Client: The target is an orphan protein from Bacteria, and the binder is a nanobody, with both chains numbered sequentially from their first residue.
Target sequence: MEMKDICPCVNLDCPNHGKCENCTSRHLNKGSLNYCAFYTVLPQLQEAVNASPESPAARKLAAMIETRLETYDKLMAKHGLTKQGQALLLKKVAGFSDY
Starting nanobody: QVQLQESGGGLVQAGGSLRLSCAASGGKSVIFRMAWFRQAPGKAREFAAGIKLYQDSTDYEDSVKGRFTISRDNAKNTMYLQMNSLKPEDTAVYYCAARRRFTASTGYTAEDFNYWGKGTQVTVSS

A model of the two together, with the target as the first chain:
């Protein structure tokens, strides 16, 4: 089973789709979270917003989260993907090296 | 505790207008998202219009786009729904809803809203 078969990223047009070393290197260079990393830390990001919801930092973080999710919704629609399908792939990736 | 109170419902002829109000009280808490839902007789409660307070953006169900306008008055802590060009199929109980906890989601699913008003009846006669 290769990573390309279980990659959960909704950007199917990405040349690095399923190529985790390239995907990771690109996002480190950009200073951004890839799809897997975003969903890995999303519960903690949500809790951070809710810990100080009136703060300017929480407002910016909440807006970033919502904007990113809207982008993912558009990509899922473009490629005929479903939230349920991508959630299953995320679980497979998380269990791939089951440490 | 947030309490929501709707007002402005009533009976109106087709083609008419109504303005619903939803006054929020009971705290200083941040509200991330507010919405109007409606429930026609014998049907499930459905999303009609919503506002994302941090993005300062509005969303509408397709059948009300161009006719309904959601807005907010921050000073009065009140959300409004201006309903124009009303049709008999707009007849429903209209509910105000609010979400105080941030949940990482993009939609307006009723089960994600923590606070609900008691509803106000809108009846559009033909």
Every structure and binding outcome discussed here is computed from modelled complexes of the two chains, not measured.

Client: Start with the triple mutant p.Arg101Thr/p.Phe102Tyr/p.Ser105Gly, all in CDR3. How does it compare with the starting nanobody?

Consultant: Computed binding goes down sharply, so the starting design stays the current lead. There, the binder's Arg101 forms a salt bridge with target Glu47 and packs on Asn50. Phe102 lies against Gln46, Val49, Ala62, Ile65 and Glu66, and its backbone hydrogen-bonds to Asn50. Ser105 only grazes the target. The mutant's pose is too uncertain to read new contacts. Losing the positive charge at 101 may contribute, but the three mutations can't be separated.

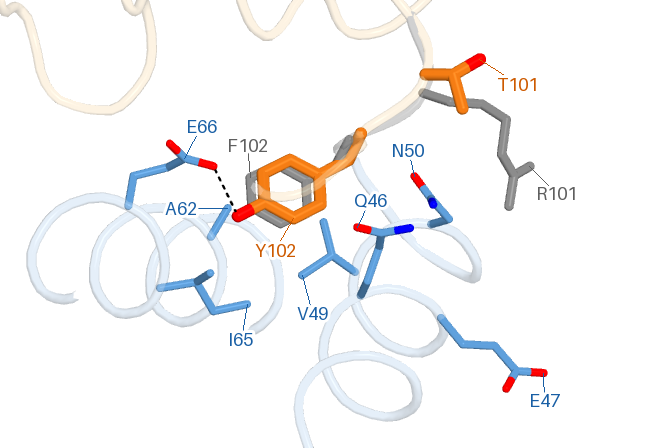
Binder mutations p.Arg101Thr and p.Phe102Tyr near target Glu47, Asn50 and Ala62, with old side chains gray, new ones orange and target residues blue. The close-ups each come from a single predicted structure, whose polar contacts are dashed; only those that persist from model to model count as bonds in the text.

Client: Next, p.Ser29Leu in CDR1, which swaps a small polar residue for a larger greasy one.

Consultant: This mutant is predicted to be strongly deleterious, and the current lead is unchanged. Ser29 makes no lasting contact with the target, and the leucine model is too unsure to show whether it makes any. The contacts therefore don't explain the drop.

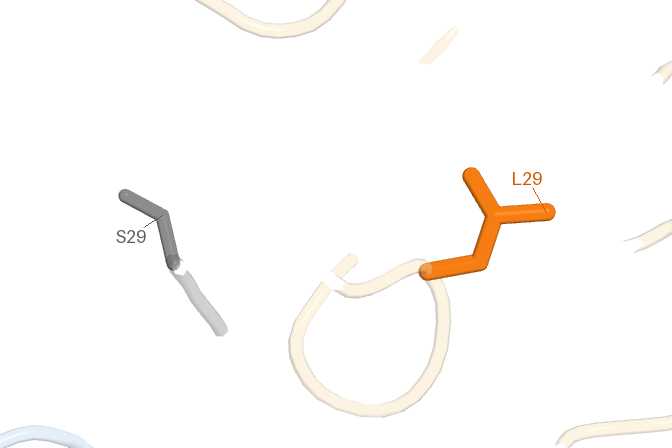
Binder mutation p.Ser29Leu laid onto the earlier design's pose, with no target residue close enough to be drawn.

Client: What about p.Phe102Lys alone, putting a charged chain in place of the aromatic one?

Consultant: It is predicted to bind far more weakly, and the lead stands. Phe102 sits among the target's Val49, Ala62 and Ile65, with Gln46 and Glu66 alongside. No dependable pose emerges for the lysine. A likely reason is that a charged side chain is poorly suited to so greasy a surface, even with an acidic residue nearby.

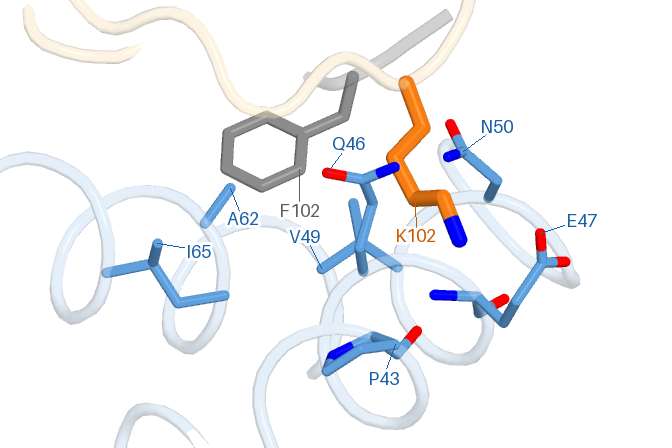
Binder mutation p.Phe102Lys laid onto the earlier design's pose, near target Val49, Ala62 and Ile65.

Client: Now a triple mutant across two loops: p.Gln55Lys/p.Arg101Ser/p.Ser105Val.

Consultant: It scores below the current lead, a plain loss in predicted binding, and is not carried forward. In the lead, CDR2 residue Gln55 packs on target Glu66 and hydrogen-bonds to Glu70, while Arg101 pairs with Glu47. The mutant's contacts can't be read with confidence. Lys55 might have been expected to suit those two glutamates, but Ser101 gives up a positive charge near Glu47. The blame can't be divided among the three.

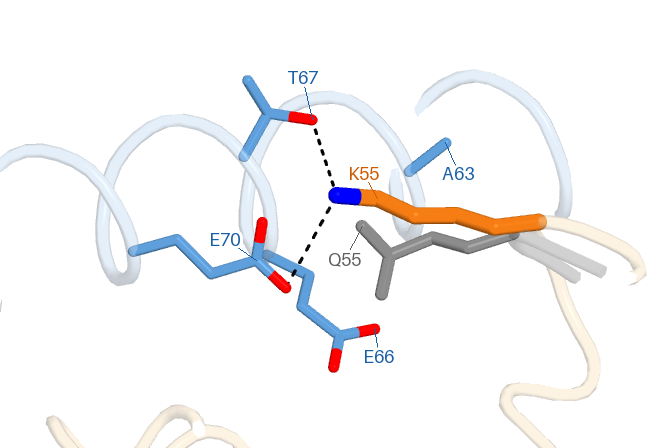
Binder mutation p.Gln55Lys near target Ala63, Glu66, Thr67 and Glu70.

Client: And p.Lys52Asn/p.Tyr54Trp/p.Ser105Lys, with two mutations in CDR2 and one in CDR3?

Consultant: Predicted binding is greatly reduced, so the lead remains. Its Lys52 forms a salt bridge with target Glu70. Tyr54 packs on Arg59 and Ala62, and its side chain hydrogen-bonds to the backbone of Pro53. The mutant gives no trustworthy pose. Asparagine can't replace lysine's charge opposite Glu70, which may matter, though neither Trp54 nor Lys105 can be cleared.

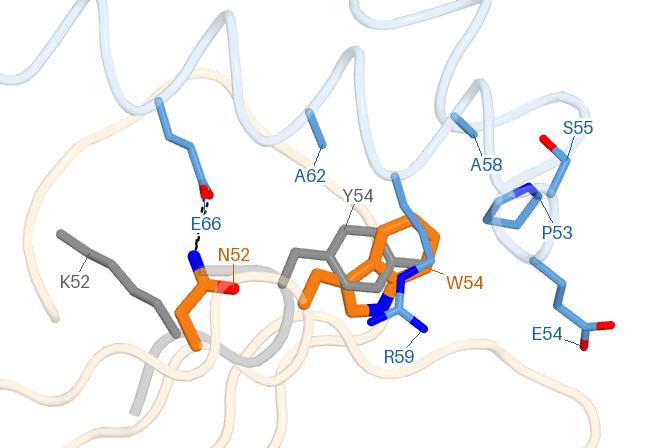
Binder mutations p.Lys52Asn and p.Tyr54Trp near target Pro53, Arg59, Ala62 and Glu66.

Client: Consider p.Arg99Glu, a full charge reversal at the start of CDR3.

Consultant: This one is predicted to be neutral, and the current lead is kept. Neither Arg99 nor Glu99 holds a steady contact with the target. Elsewhere, the model gains Tyr54 packing on Ala63 and a backbone hydrogen bond from Phe102 to Gln46. It loses the Arg33 salt bridge with Glu66, the Gln55 hydrogen bond to Glu70 and Ala104's packing on Leu42. These shifts may roughly offset one another.

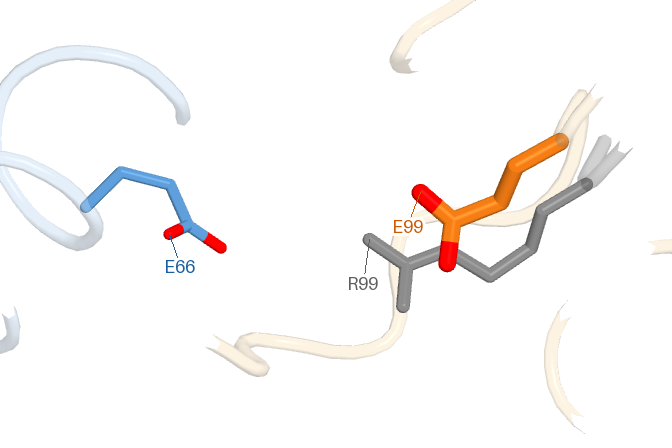
Binder mutation p.Arg99Glu, with target Glu66 the only target residue drawn.

Client: Back to position 102 with p.Phe102Val, which stays hydrophobic but is smaller and not aromatic.

Consultant: Computed binding falls a long way, and the mutant is dropped. Phenylalanine touches the target's Gln46, Val49, Ala62, Ile65 and Glu66, whereas valine's placement is unresolved. Valine is probably too small to cover the same surface, which would suggest that greasiness alone isn't enough here.

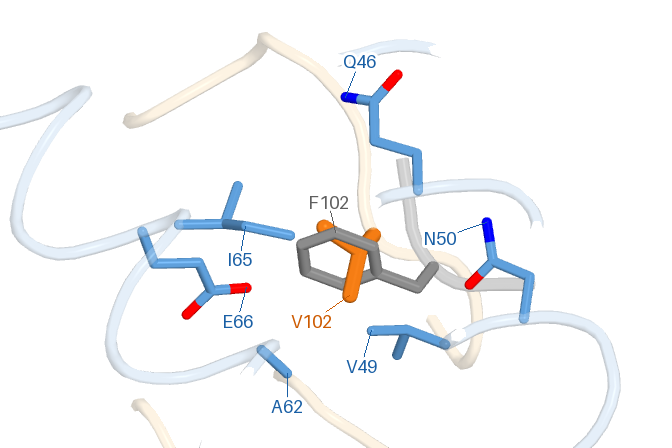
Binder mutation p.Phe102Val near target Val49, Ala62, Ile65 and Glu66.

Client: In CDR1, p.Val30Phe goes the other way, from a small hydrophobic residue to a large aromatic one.

Consultant: The mutant scores far below the current lead, which is retained. Val30 packs on Pro53 and Glu54 in a loop of the target. The model doesn't place Phe30 reliably, so a clash can't be confirmed, but the added bulk may not fit there.

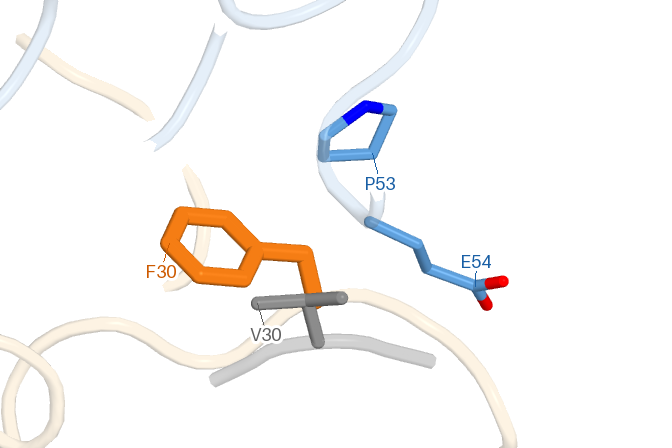
Binder mutation p.Val30Phe laid onto the earlier design's pose, near target Pro53 and Glu54.

Client: Take p.Arg101Ser by itself, then.

Consultant: Alone, it is predicted to be severely deleterious, and the lead is unchanged. Arg101's salt bridge with target Glu47 and its packing on Asn50 have no confident replacement in the mutant. Serine is short and uncharged, so it probably can't supply either contact. Here, at least, the loss belongs to this position alone.

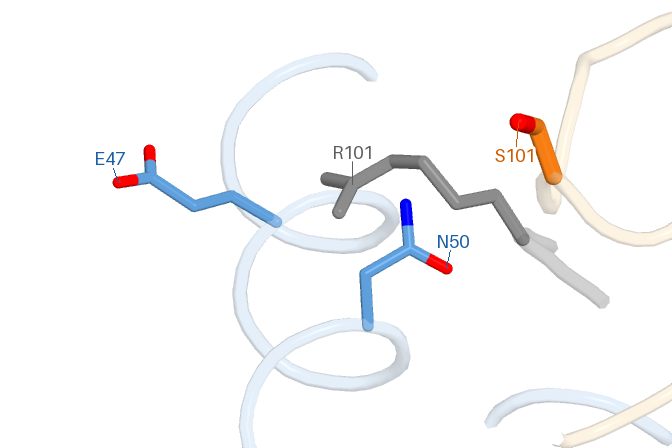
Binder mutation p.Arg101Ser near target Glu47 and Asn50.

Client: How about p.Phe32Ile in CDR1?

Consultant: It is predicted to bind much more weakly, so Phe32 stays. That residue has no steady target contact in the lead, and the isoleucine model is too uncertain to interpret. The listed contacts don't account for the result, though losing an aromatic ring could disturb the loop.

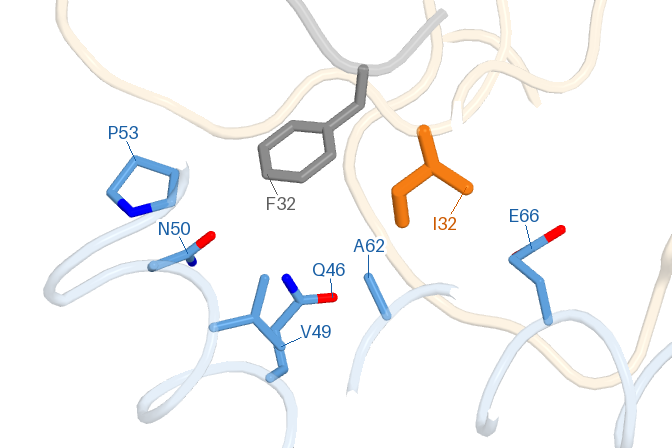
Binder mutation p.Phe32Ile near target Val49, Pro53 and Ala62.

Client: Position 55 again, this time with p.Gln55Ile as a single mutation.

Consultant: Computed binding goes up, and this mutant becomes the current lead. Gln55 packed on target Glu66 and hydrogen-bonded to Glu70. Ile55 gives up that hydrogen bond but packs on Ala63 as well as Glu66. Around it, Phe32 now packs on Ala62, Lys52 on Glu70, and Ser57 hydrogen-bonds to Glu70. A greasy side chain beside Ala63 may repay the lost polar contact.

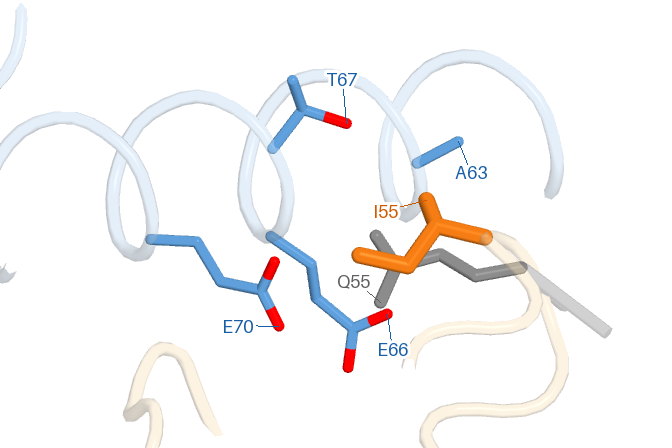
Binder mutation p.Gln55Ile near target Ala63, Glu66, Thr67 and Glu70.

Client: On that new lead, what does p.Lys52Asp do?

Consultant: It is predicted to be highly deleterious, and the Ile55 design remains the lead. Lys52 packs on Glu66 and Glu70 of the target and forms a salt bridge with Glu70. No firm pose is found for Asp52. The probable reason is charge: aspartate would face two glutamates, replacing attraction with repulsion.

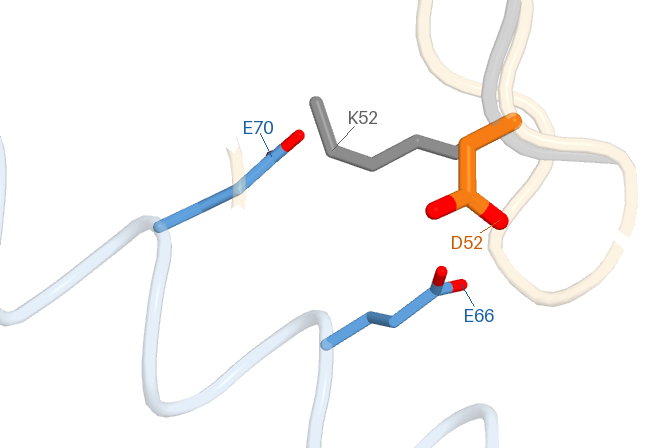
Binder mutation p.Lys52Asp laid onto the earlier design's pose, near target Glu66 and Glu70.

Client: Then the triple mutant p.Val30Leu/p.Phe102Gly/p.Ala104Gly, spanning CDR1 and CDR3.

Consultant: Predicted binding is drastically reduced, and nothing is carried forward. The lead has Val30 against target Pro53 and Glu54, Phe102 in its greasy patch, and Ala104 on Leu42 with a backbone hydrogen bond to Gln46. None of the replacements is placed reliably. Removing the aromatic side chain is a plausible cause, but this mutant can't isolate it.

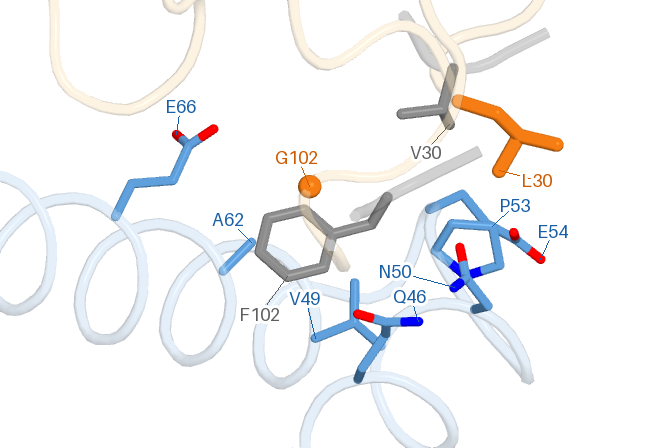
Binder mutations p.Val30Leu and p.Phe102Gly laid onto the earlier design's pose, near target Val49, Pro53, Glu54 and Ala62.

Client: Does p.Phe102Gly on its own settle that?

Consultant: Partly: alone, it also scores far below the lead, which still stands. Glycine has no side chain to cover target Val49, Ala62 and Ile65, which likely explains the loss, although its pose is unresolved. So this mutation is predicted to be harmful by itself, while the parts played by Leu30 and Gly104 stay unknown.

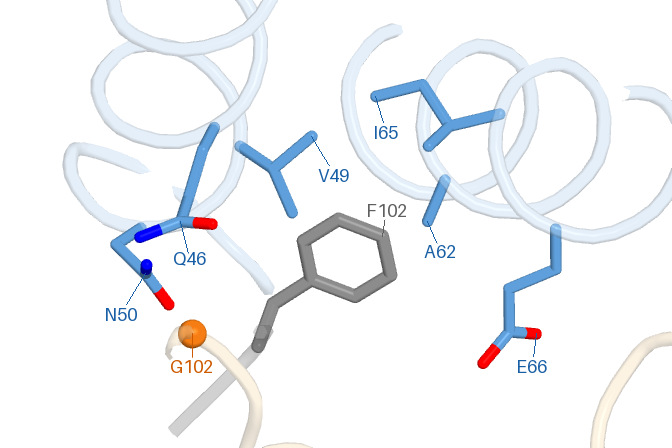
Binder mutation p.Phe102Gly laid onto the earlier design's pose, near target Val49, Ala62 and Ile65.

Client: Try three CDR3 mutations together: p.Arg101Tyr/p.Thr103Ile/p.Gly107Lys.

Consultant: The mutant is predicted to bind more tightly and takes over as the current lead. The contacts don't explain why. In the previous lead, Arg101 already touched target Gln46 and Asn50 only lightly; Tyr101 merely brushes Asn50. Thr103 and Ile103 both graze Gln46, and Lys107 comes marginally near Lys83. Val30 even loses its packing on Pro53. The gain belongs to the set, not to any one member.

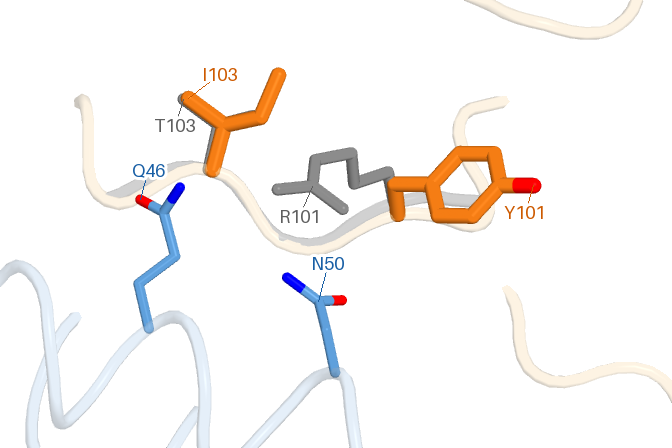
Binder mutations p.Arg101Tyr and p.Thr103Ile near target Gln46 and Asn50.

Client: Next is p.Leu53Val in CDR2, a small trim of a hydrophobic residue.

Consultant: It is predicted to be beneficial, and Val53 is carried into the new lead. Neither Leu53 nor Val53 has a steady contact with the target, so the interface offers no direct reason. An indirect effect on the loop is possible but not shown.

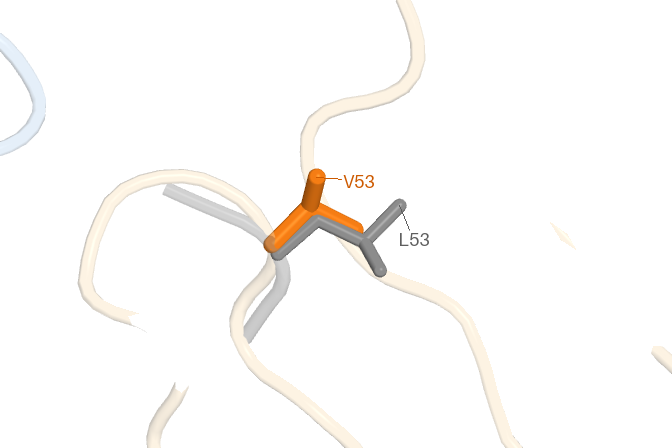
Binder mutation p.Leu53Val, with no target residue close enough to be drawn.

Client: What of p.Val30Ile/p.Ile55Leu/p.Tyr101Arg, which restores the original arginine at 101?

Consultant: It is predicted to bind more weakly, by a plain margin, and the Val53 design stays in front. Ile30 packs on target Pro53 as well as Glu54, where Val30 touched only Glu54. Leu55 keeps Glu66 and picks up Thr67, but loses Ala63 and Glu70. Arg101, like Tyr101, just skims Asn50. The altered packing at 55 may contribute, but the mutations remain entangled.

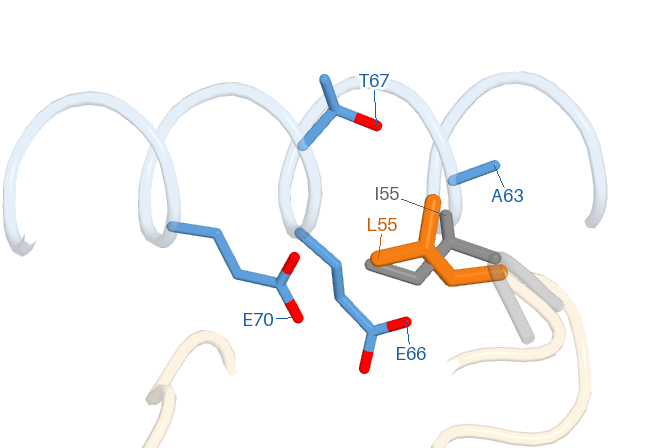
Binder mutation p.Ile55Leu near target Ala63, Glu66, Thr67 and Glu70.

Client: Would p.Ala104Ile fill more space in CDR3?

Consultant: Computed binding drops steeply, and Ala104 is kept. Isoleucine does add contact: it packs on target Leu42 and Gln46 and retains the backbone hydrogen bond to Gln46. Yet Thr106 nearby loses its packing on Glu70 and Asp73. The larger side chain may push neighbouring contacts out of place.

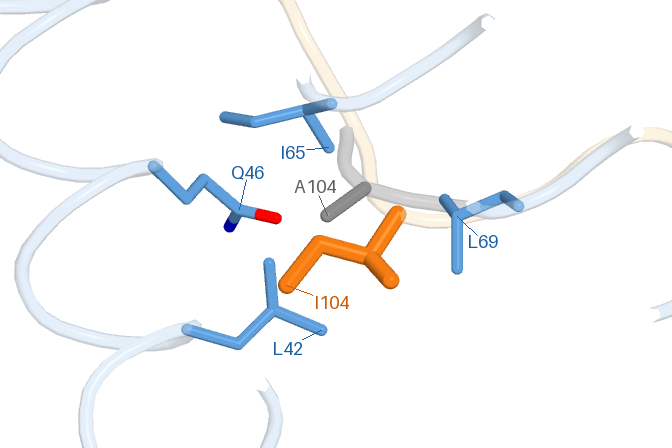
Binder mutation p.Ala104Ile near target Leu42, Gln46, Ile65 and Leu69.

Client: And p.Lys52Arg/p.Phe102Gly/p.Ile103Gln?

Consultant: This mutant is predicted to be very deleterious, so the lead is untouched. Lys52 pairs with target Glu70, Phe102 fills the greasy patch, and Ile103 barely meets Gln46. The replacements have no reliable pose. Arg52 keeps the positive charge, so loss of the aromatic ring is the likelier culprit, in line with Gly102 alone on an earlier lead. The effects of Arg52 and Gln103 remain open.

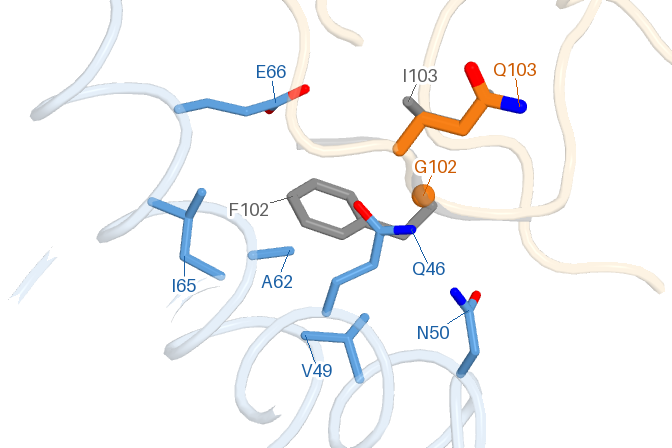
Binder mutations p.Phe102Gly and p.Ile103Gln laid onto the earlier design's pose, near target Gln46, Val49, Ala62 and Ile65.

Client: Which design finishes best?

Consultant: The one carrying p.Leu53Val/p.Gln55Ile/p.Arg101Tyr/p.Thr103Ile/p.Gly107Lys, which scores far above the starting nanobody in predicted binding.
Final nanobody: QVQLQESGGGLVQAGGSLRLSCAASGGKSVIFRMAWFRQAPGKAREFAAGIKVYIDSTDYEDSVKGRFTISRDNAKNTMYLQMNSLKPEDTAVYYCAARRYFIASTKYTAEDFNYWGKGTQVTVSS

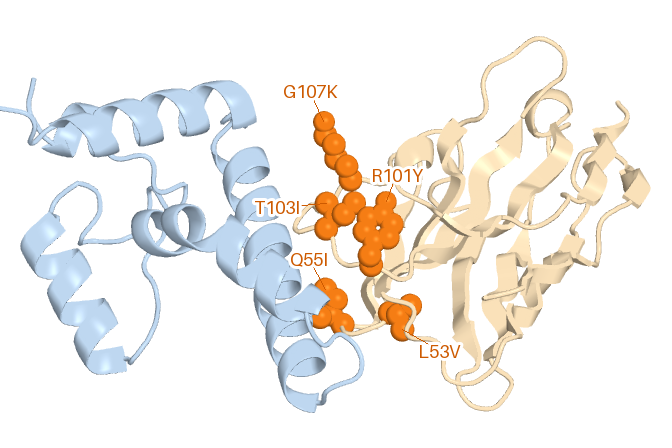
The whole final complex, with the target pale blue, the binder pale orange and the side chains that differ from the start shown as orange spheres.

Client: So what does this target want from a binder?

Consultant: The predictions favor a large aromatic residue at binder position 102, against target Val49, Ala62 and Ile65. Lysine, valine and glycine each fail there alone; tyrosine was only tried in company, so it remains open. At 52 they favor a positive charge facing Glu66 and Glu70. Aspartate is strongly disfavored, while arginine and asparagine were never isolated.

At 55, isoleucine beside Ala63 is preferred to glutamine; lysine and leucine appeared only in losing groups. Position 104 favors small alanine near Leu42, since isoleucine costs a great deal. Valine at 30 is safer than phenylalanine, and Phe32, which packs on Val49, Pro53 and Ala62 in the final model, is better left alone. So is Ser29, for reasons the contacts don't reveal.

At 101, serine is poor in the starting design, yet tyrosine is accepted within a winning group, so a positive charge isn't strictly required. Arg33, paired with Glu66, and Thr106, which touches Leu69, Glu70 and Asp73, also support the final interface but were never varied. Asp59 lies near Glu70 with the same charge, an untested weak spot. Above all, avoid adding negative charge opposite the target's glutamates or stripping away the aromatic anchor at 102.